The target is a 2Fe-2S ferredoxin-type domain-containing protein from Eubacteriales, and the sequence used here may be a single domain of it. The binder is a nanobody (VHH).

Target sequence: MLIECPANTRLQDYLLQNDIHILTACGGRGNCAKCVVRIIKGHATVNTMDQIWFSEEQLLAGYRLGCHVYAKEPLTVEIPN

Starting nanobody: EVQLLESGGGEVQPGGSLRLSCAASGFSVSTYIMSWYRQAPGKQREWVSTILPSGTLYYAESVKGRFTISRDNAKNTLYLQMSSLRAEDTAVYYCAAQQKAKGPSFEDFLNREIYWGQGTLVTVKP

Here is the predicted structure of the unmutated complex.
Amino acid sequence: MLIECPANTRLQDYLLQNDIHILTACGGRGNCAKCVVRIIKGHATVNTMDQIWFSEEQLLAGYRLGCHVYAKEPLTVEIPN
Amino acid sequence: EVQLLESGGGEVQPGGSLRLSCAASGFSVSTYIMSWYRQAPGKQREWVSTILPSGTLYYAESVKGRFTISRDNAKNTLYLQMSSLRAEDTAVYYCAAQQKAKGPSFEDFLNREIYWGQGTLVTVKP
């Protein structure tokens, strides 16, 4: 599923506002690694937990823990089904 | 079969030190992402520290400068050296092991198994 997240928006907040649910068993702390999303377009910062859970190749391909993504610019985001 | 067994927990005074061990079997600690987590009573489990197969180390901000993660590949054992312990460090500490995803799809990532130990209790007296 592809979604467009507007600039200056926390991805998690936007998804909830649009009734889109990703697994967040850790309450957004990233320690369960179930909130995986892929940034198709735009830039999302790489956090420490992203570095632990994803290889450099996966980070370059746009994988992130969705609970920690902040859109400084519009993002096109792939959400797992 | 993968098994993780923590030990080294106990009671300690504030400012004290403990060394936790996690004996691994069924895989090599040098090839897995090895982590420590902890869970205080009534709290959600939180990440503490990780050592990657490359040897790269990561620490939660709350433990930087006080805790040191390490491994002994010959003994197939993960360690957590804790010093300057505080009451807020009181928790059950868990060892975890996880493989890197085999491919680039969501399915490959989500199908990774995470193995957990049974935990060892650390109590820092008030």

Numbering is sequential along each chain and follows no antibody scheme. The site on the target spans a helical stretch (T48 to W53), loop residues F54 and S55, a second helix carrying E57 and Q58, a strand surface (V36 to R38, Y63, E78) and the loop from R29 to K34. All structures and binding outcomes below are predicted, and none is measured.

## Round 1: F106H and L110Y

The starting nanobody is the current lead. Its CDR3 residue F106 lies across target V36, V37, R38, Y63, E78, I79 and P80, while L110 touches P80. With F106H and L110Y, predicted binding is reduced. No reliable complex emerges, but a smaller, more polar histidine may cover the strand surface poorly.

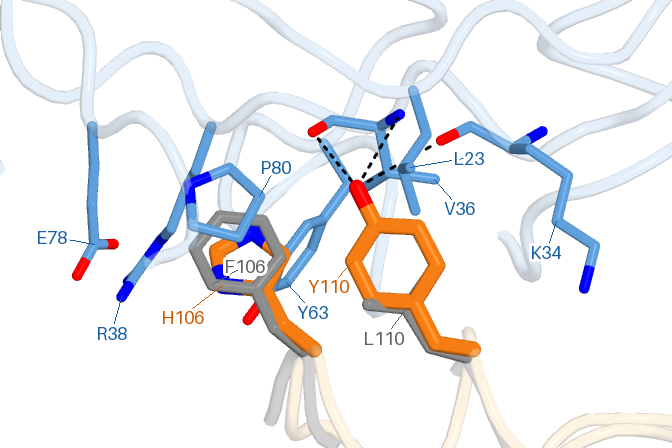
F106H and L110Y near target V36, Y63 and P80, with old side chains gray, new ones orange and target residues blue. Dashes in these pictures mark polar contacts in a single prediction; the description keeps to bonds found in a majority of the models.

## Round 2: K100R and R112I

In CDR3, K100 has no consistent target contact and R112 only grazes target W53. The K100R and R112I variant is superior by the score and becomes the current lead. R100 hydrogen-bonds to the backbone of target Q51 and I52 and rests against W53 and F54, while I112 meets target A33. Arginine's flat, hydrogen-donating tip probably suits this aromatic helix end, though either mutation could contribute.

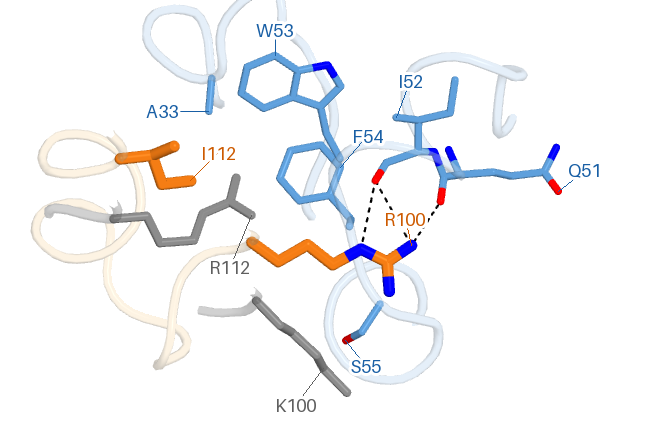
K100R and R112I with target A33 and Q51 to S55.

## Round 3: N111D

N111D puts a negative charge at a CDR3 position with no stable target contact. Predicted binding is unchanged, and the current lead stays. D111 only brushes target K34, apparently too little for a useful salt bridge. Binder Y58 gains a hydrogen bond to target Q51 without evident benefit.

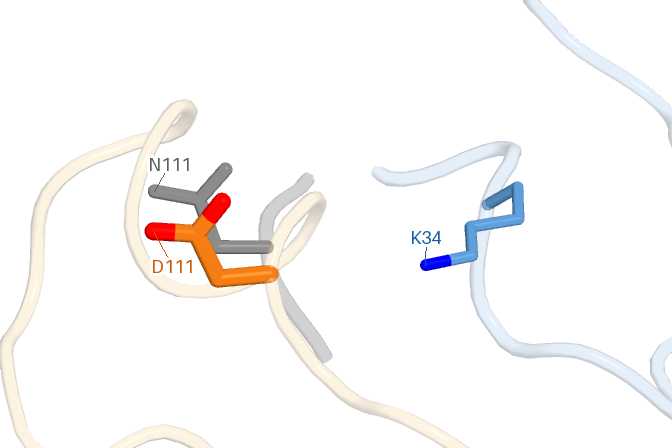
N111D beside target K34.

## Round 4: T50Y and Y58V

T50Y and Y58V alter CDR2, where T50 sits against target I52 and Y58 against T48 and I52. Computed binding goes down sharply, and the nanobody cannot be placed with confidence. Tyrosine may crowd the helix at one position, and valine may fall short of it at the other.

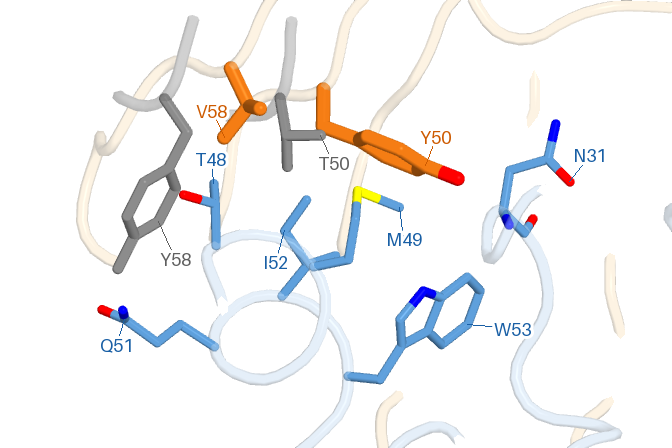
T50Y and Y58V around target T48, Q51 and I52.

## Round 5: F106W

F106W enlarges the CDR3 ring that covers the target's strand surface. The variant is level by the score and is not kept. W106 retains most of the old contacts, losing target I79 and adding a hydrogen bond to E78, while binder L110 leaves target K34. The surface seems to accept either large aromatic ring.

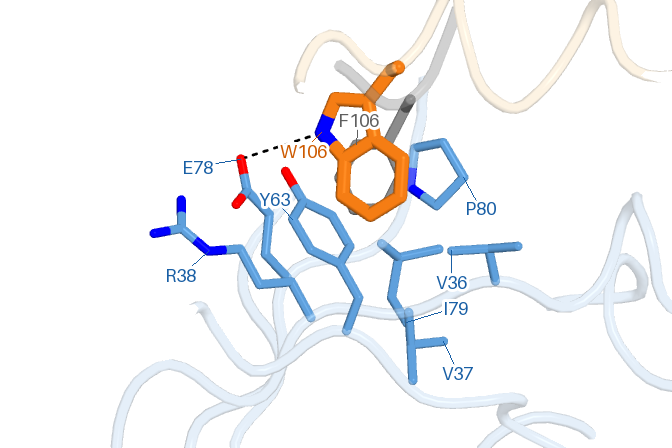
F106W against target V36 to R38, Y63 and E78 to P80.

## Round 6: A101E

A101E lengthens a CDR3 residue that just reaches target Q58. Computed binding holds steady, so alanine stays. E101 hydrogen-bonds to Q58 through the backbone, and binder R100 loses its packing against target W53. The new charge appears to add little.

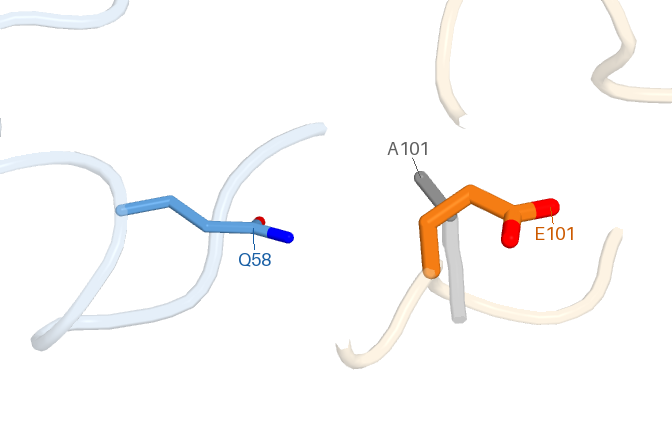
A101E beside target Q58.

## Round 7: F109I

F109I removes a CDR3 ring that contacts target V36, F54, Q58 and Y63. There is no clear predicted gain or loss, and the current lead stands. I109 keeps all these partners except Q58. Binder L110 picks up target V36 and P80, while R100 slips off target W53. Hydrophobic packing without a ring seems sufficient here, perhaps with help from L110.

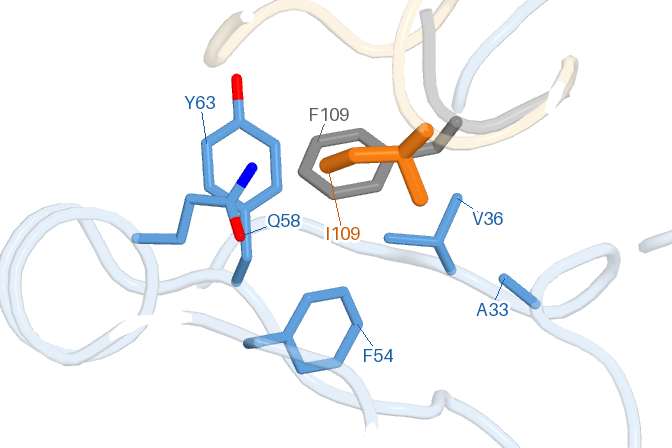
F109I among target V36, F54, Q58 and Y63.

## Round 8: F106I and F109L

F106I and F109L replace both CDR3 rings that share target V36 and Y63. The pair is predicted to weaken binding. I106 loses target R38 and I79, L109 loses Q58, and binder R100 loses W53. New contacts from binder R45 to target N31 and from L110 to P80 do not compensate. Since position 109 tolerates isoleucine, the smaller residue at 106 is the likelier cause, although it is not tested alone.

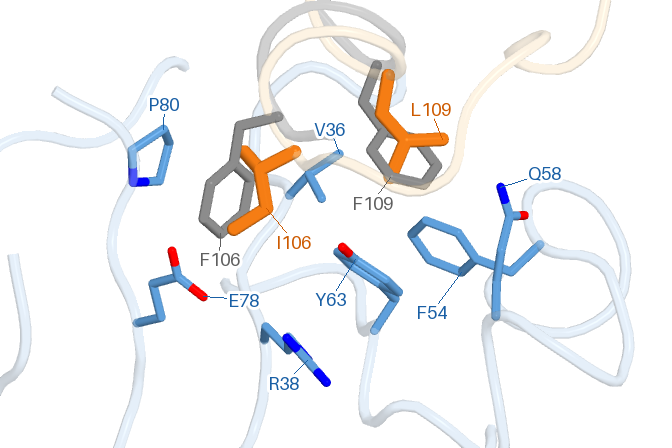
F106I and F109L with target V36, R38, F54 and Y63.

## Round 9: T50F and R100N

T50F enlarges the CDR2 contact with target I52, and R100N shortens the CDR3 side chain that spans target Q51 to F54. The result is a predicted loss, with no dependable model of the complex. Asparagine may be too short for the helix backbone, phenylalanine too bulky beside I52, or both.

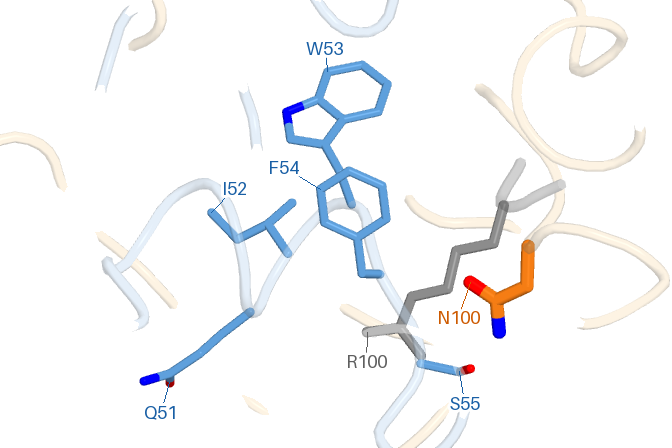
R100N near target Q51 to S55.

## Round 10: I33F and R100N

I33F changes a CDR1 residue in faint contact with target I52, and R100N again replaces the arginine at the target's helix end. Predicted binding is greatly reduced, and no trustworthy bound arrangement is found. The shared R100N is a plausible cause in both rounds, and the larger drop here may reflect a poor fit for F33.

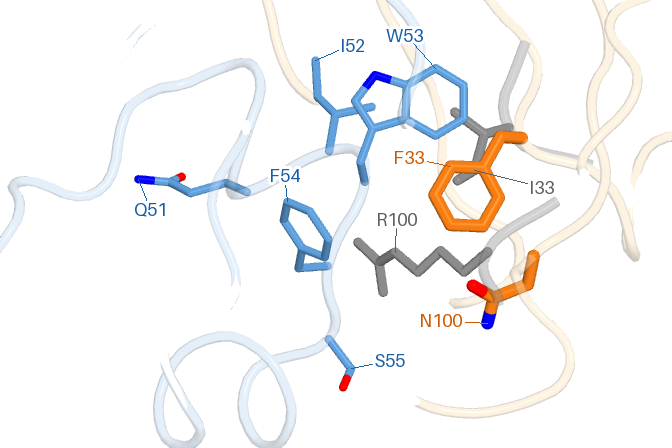
I33F and R100N near target Q51 to S55.

## Round 11: R100I and F106H

R100I and F106H change the CDR3 contacts with the target's helix end and strand surface together. This variant is far inferior by the score, and its contacts cannot be read reliably. Isoleucine cannot form arginine's side-chain hydrogen bonds, and histidine offers less nonpolar surface than phenylalanine, so both regions may suffer.

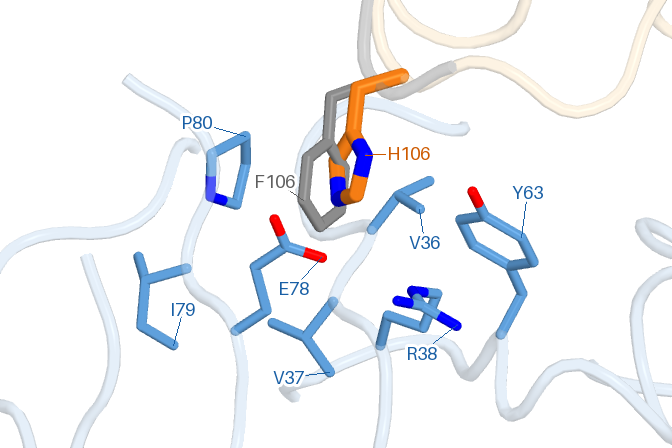
F106H against target V36 to R38, Y63 and E78 to P80.

## Round 12: P104L and I112V

In CDR3, P104 makes a backbone hydrogen bond to target Y63, and I112 touches target A33. Computed binding goes up with P104L and I112V, and both join the current lead. L104 keeps the hydrogen bond and adds packing against target E57, Q58 and Y63, whereas V112 only skims K34. Elsewhere, binder Y58 bonds to target Q51, R100 reaches S55 and L110 loses K34. Leucine's added coverage of the second helix is the likely reason, but its effect is not isolated.

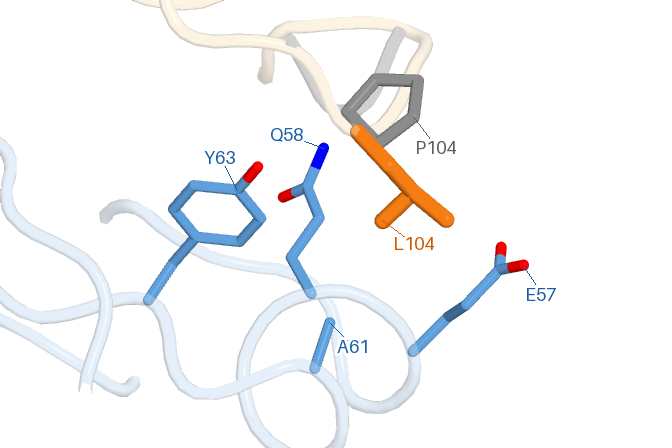
P104L with target E57, Q58, A61 and Y63.

## Round 13: Y58F and I114V

Y58F removes the hydroxyl from the CDR2 residue bonded to target Q51, and I114V trims a CDR3 residue that grazes target N31 and C32. Predicted binding is essentially unchanged, and neither is retained. F58 loses the bond but still covers target T48, Q51 and I52. V114 meets target W53, and binder L110 regains K34. The ring at 58 probably matters more than its hydroxyl.

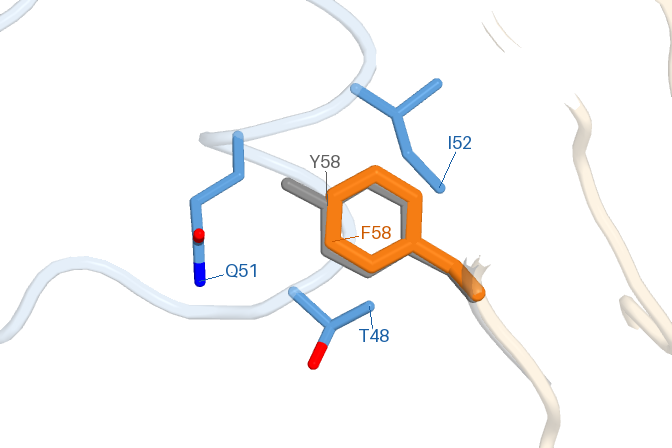
Y58F against target T48, Q51 and I52.

## Round 14: Q98F

Q98F replaces a polar CDR3 residue lying against target W53. The mutation is predicted to strengthen binding and enters the current lead. F98 contacts target I52 as well as W53, and binder L110 returns to target K34. A phenyl ring probably matches these hydrophobic helix residues better than an amide does.

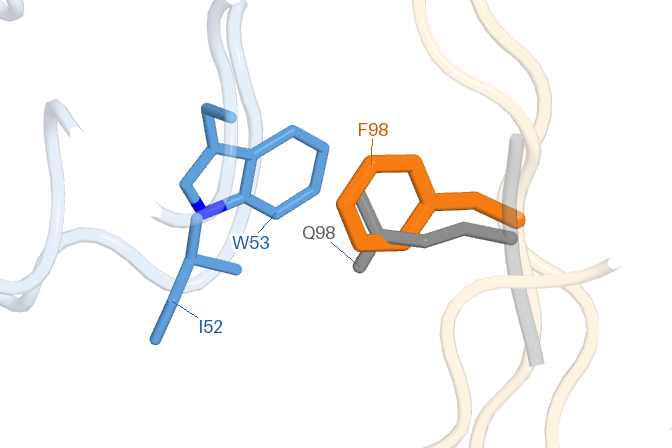
Q98F beside target I52 and W53.

## Round 15: G103A and F109R

G103A adds a methyl group where the CDR3 backbone bonds to target Q58, and F109R puts a charge in place of the ring touching target V36, F54, Q58 and Y63. Computed binding goes down. A103 preserves the bond and binder S105 gains a backbone bond to Y63, but R109 keeps only V36. Lost hydrophobic packing at 109 is the more plausible explanation.

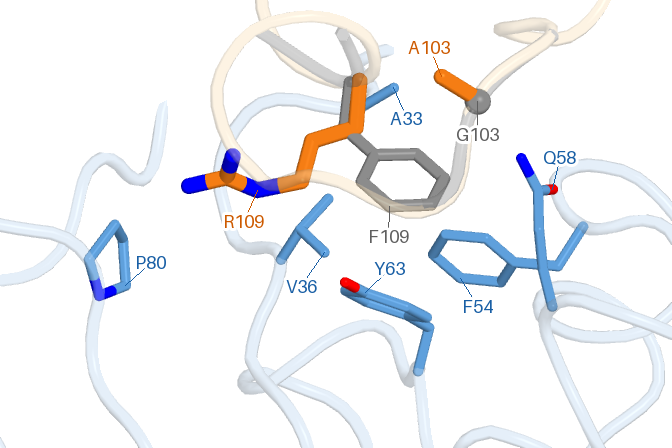
G103A and F109R with target V36, F54, Q58 and Y63.

## Round 16: F98R and R100K

F98R and R100K alter the CDR3 ring on target I52 and W53 and the arginine that spans target Q51 to S55. The variant is inferior by the score to the current lead. R98 retains only W53, while K100 loses the backbone hydrogen bonds and scarcely reaches S55. Positive charge alone seems unable to reproduce arginine's contacts at 100, though both mutations may share in the loss.

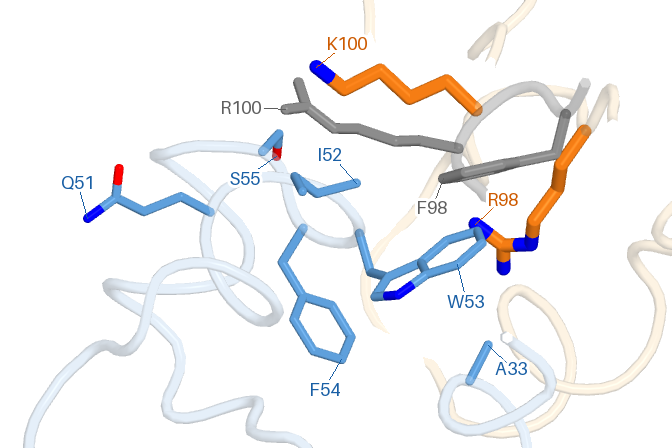
F98R and R100K with target A33 and Q51 to S55.

## The resulting design

The best design is the lead from round 14, which differs from the start by Q98F, K100R, P104L and R112V (by way of I112). It is far superior to the start by the score, and its predicted interface is moderately confident.

Final nanobody: EVQLLESGGGEVQPGGSLRLSCAASGFSVSTYIMSWYRQAPGKQREWVSTILPSGTLYYAESVKGRFTISRDNAKNTLYLQMSSLRAEDTAVYYCAAFQRAKGLSFEDFLNVEIYWGQGTLVTVKP

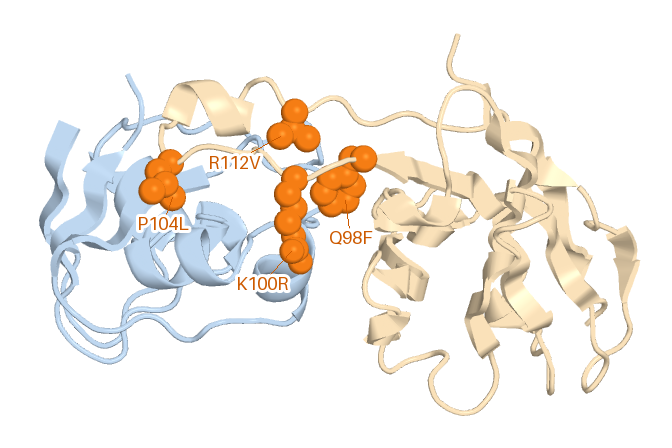
The whole final complex, with the target pale blue, the binder pale orange and side chains that differ from the start as orange spheres.

## What the predictions favor

CDR3 carries most of the modelled interface. The predictions favor phenylalanine at 98 against target I52 and W53, the only gain traced to a single mutation. They also favor designs with arginine at 100 to bond with the helix backbone and leucine at 104 to cover target E57, Q58 and Y63. Position 106 does best with a large aromatic (F or W), and 109 with a hydrophobic side chain (F or I). Outside CDR3, binder W47, a small T50 and an aromatic ring at 58 hold the target helix around I52. Acidic residues at 101 or 111 bring no predicted benefit.

The predictions disfavor designs that replace R100, put histidine or isoleucine at 106, put arginine at 98 or 109, add bulky rings at 33 or 50, or remove the ring at 58. Each of these cautions rests on paired mutations, so the share of any one change remains uncertain.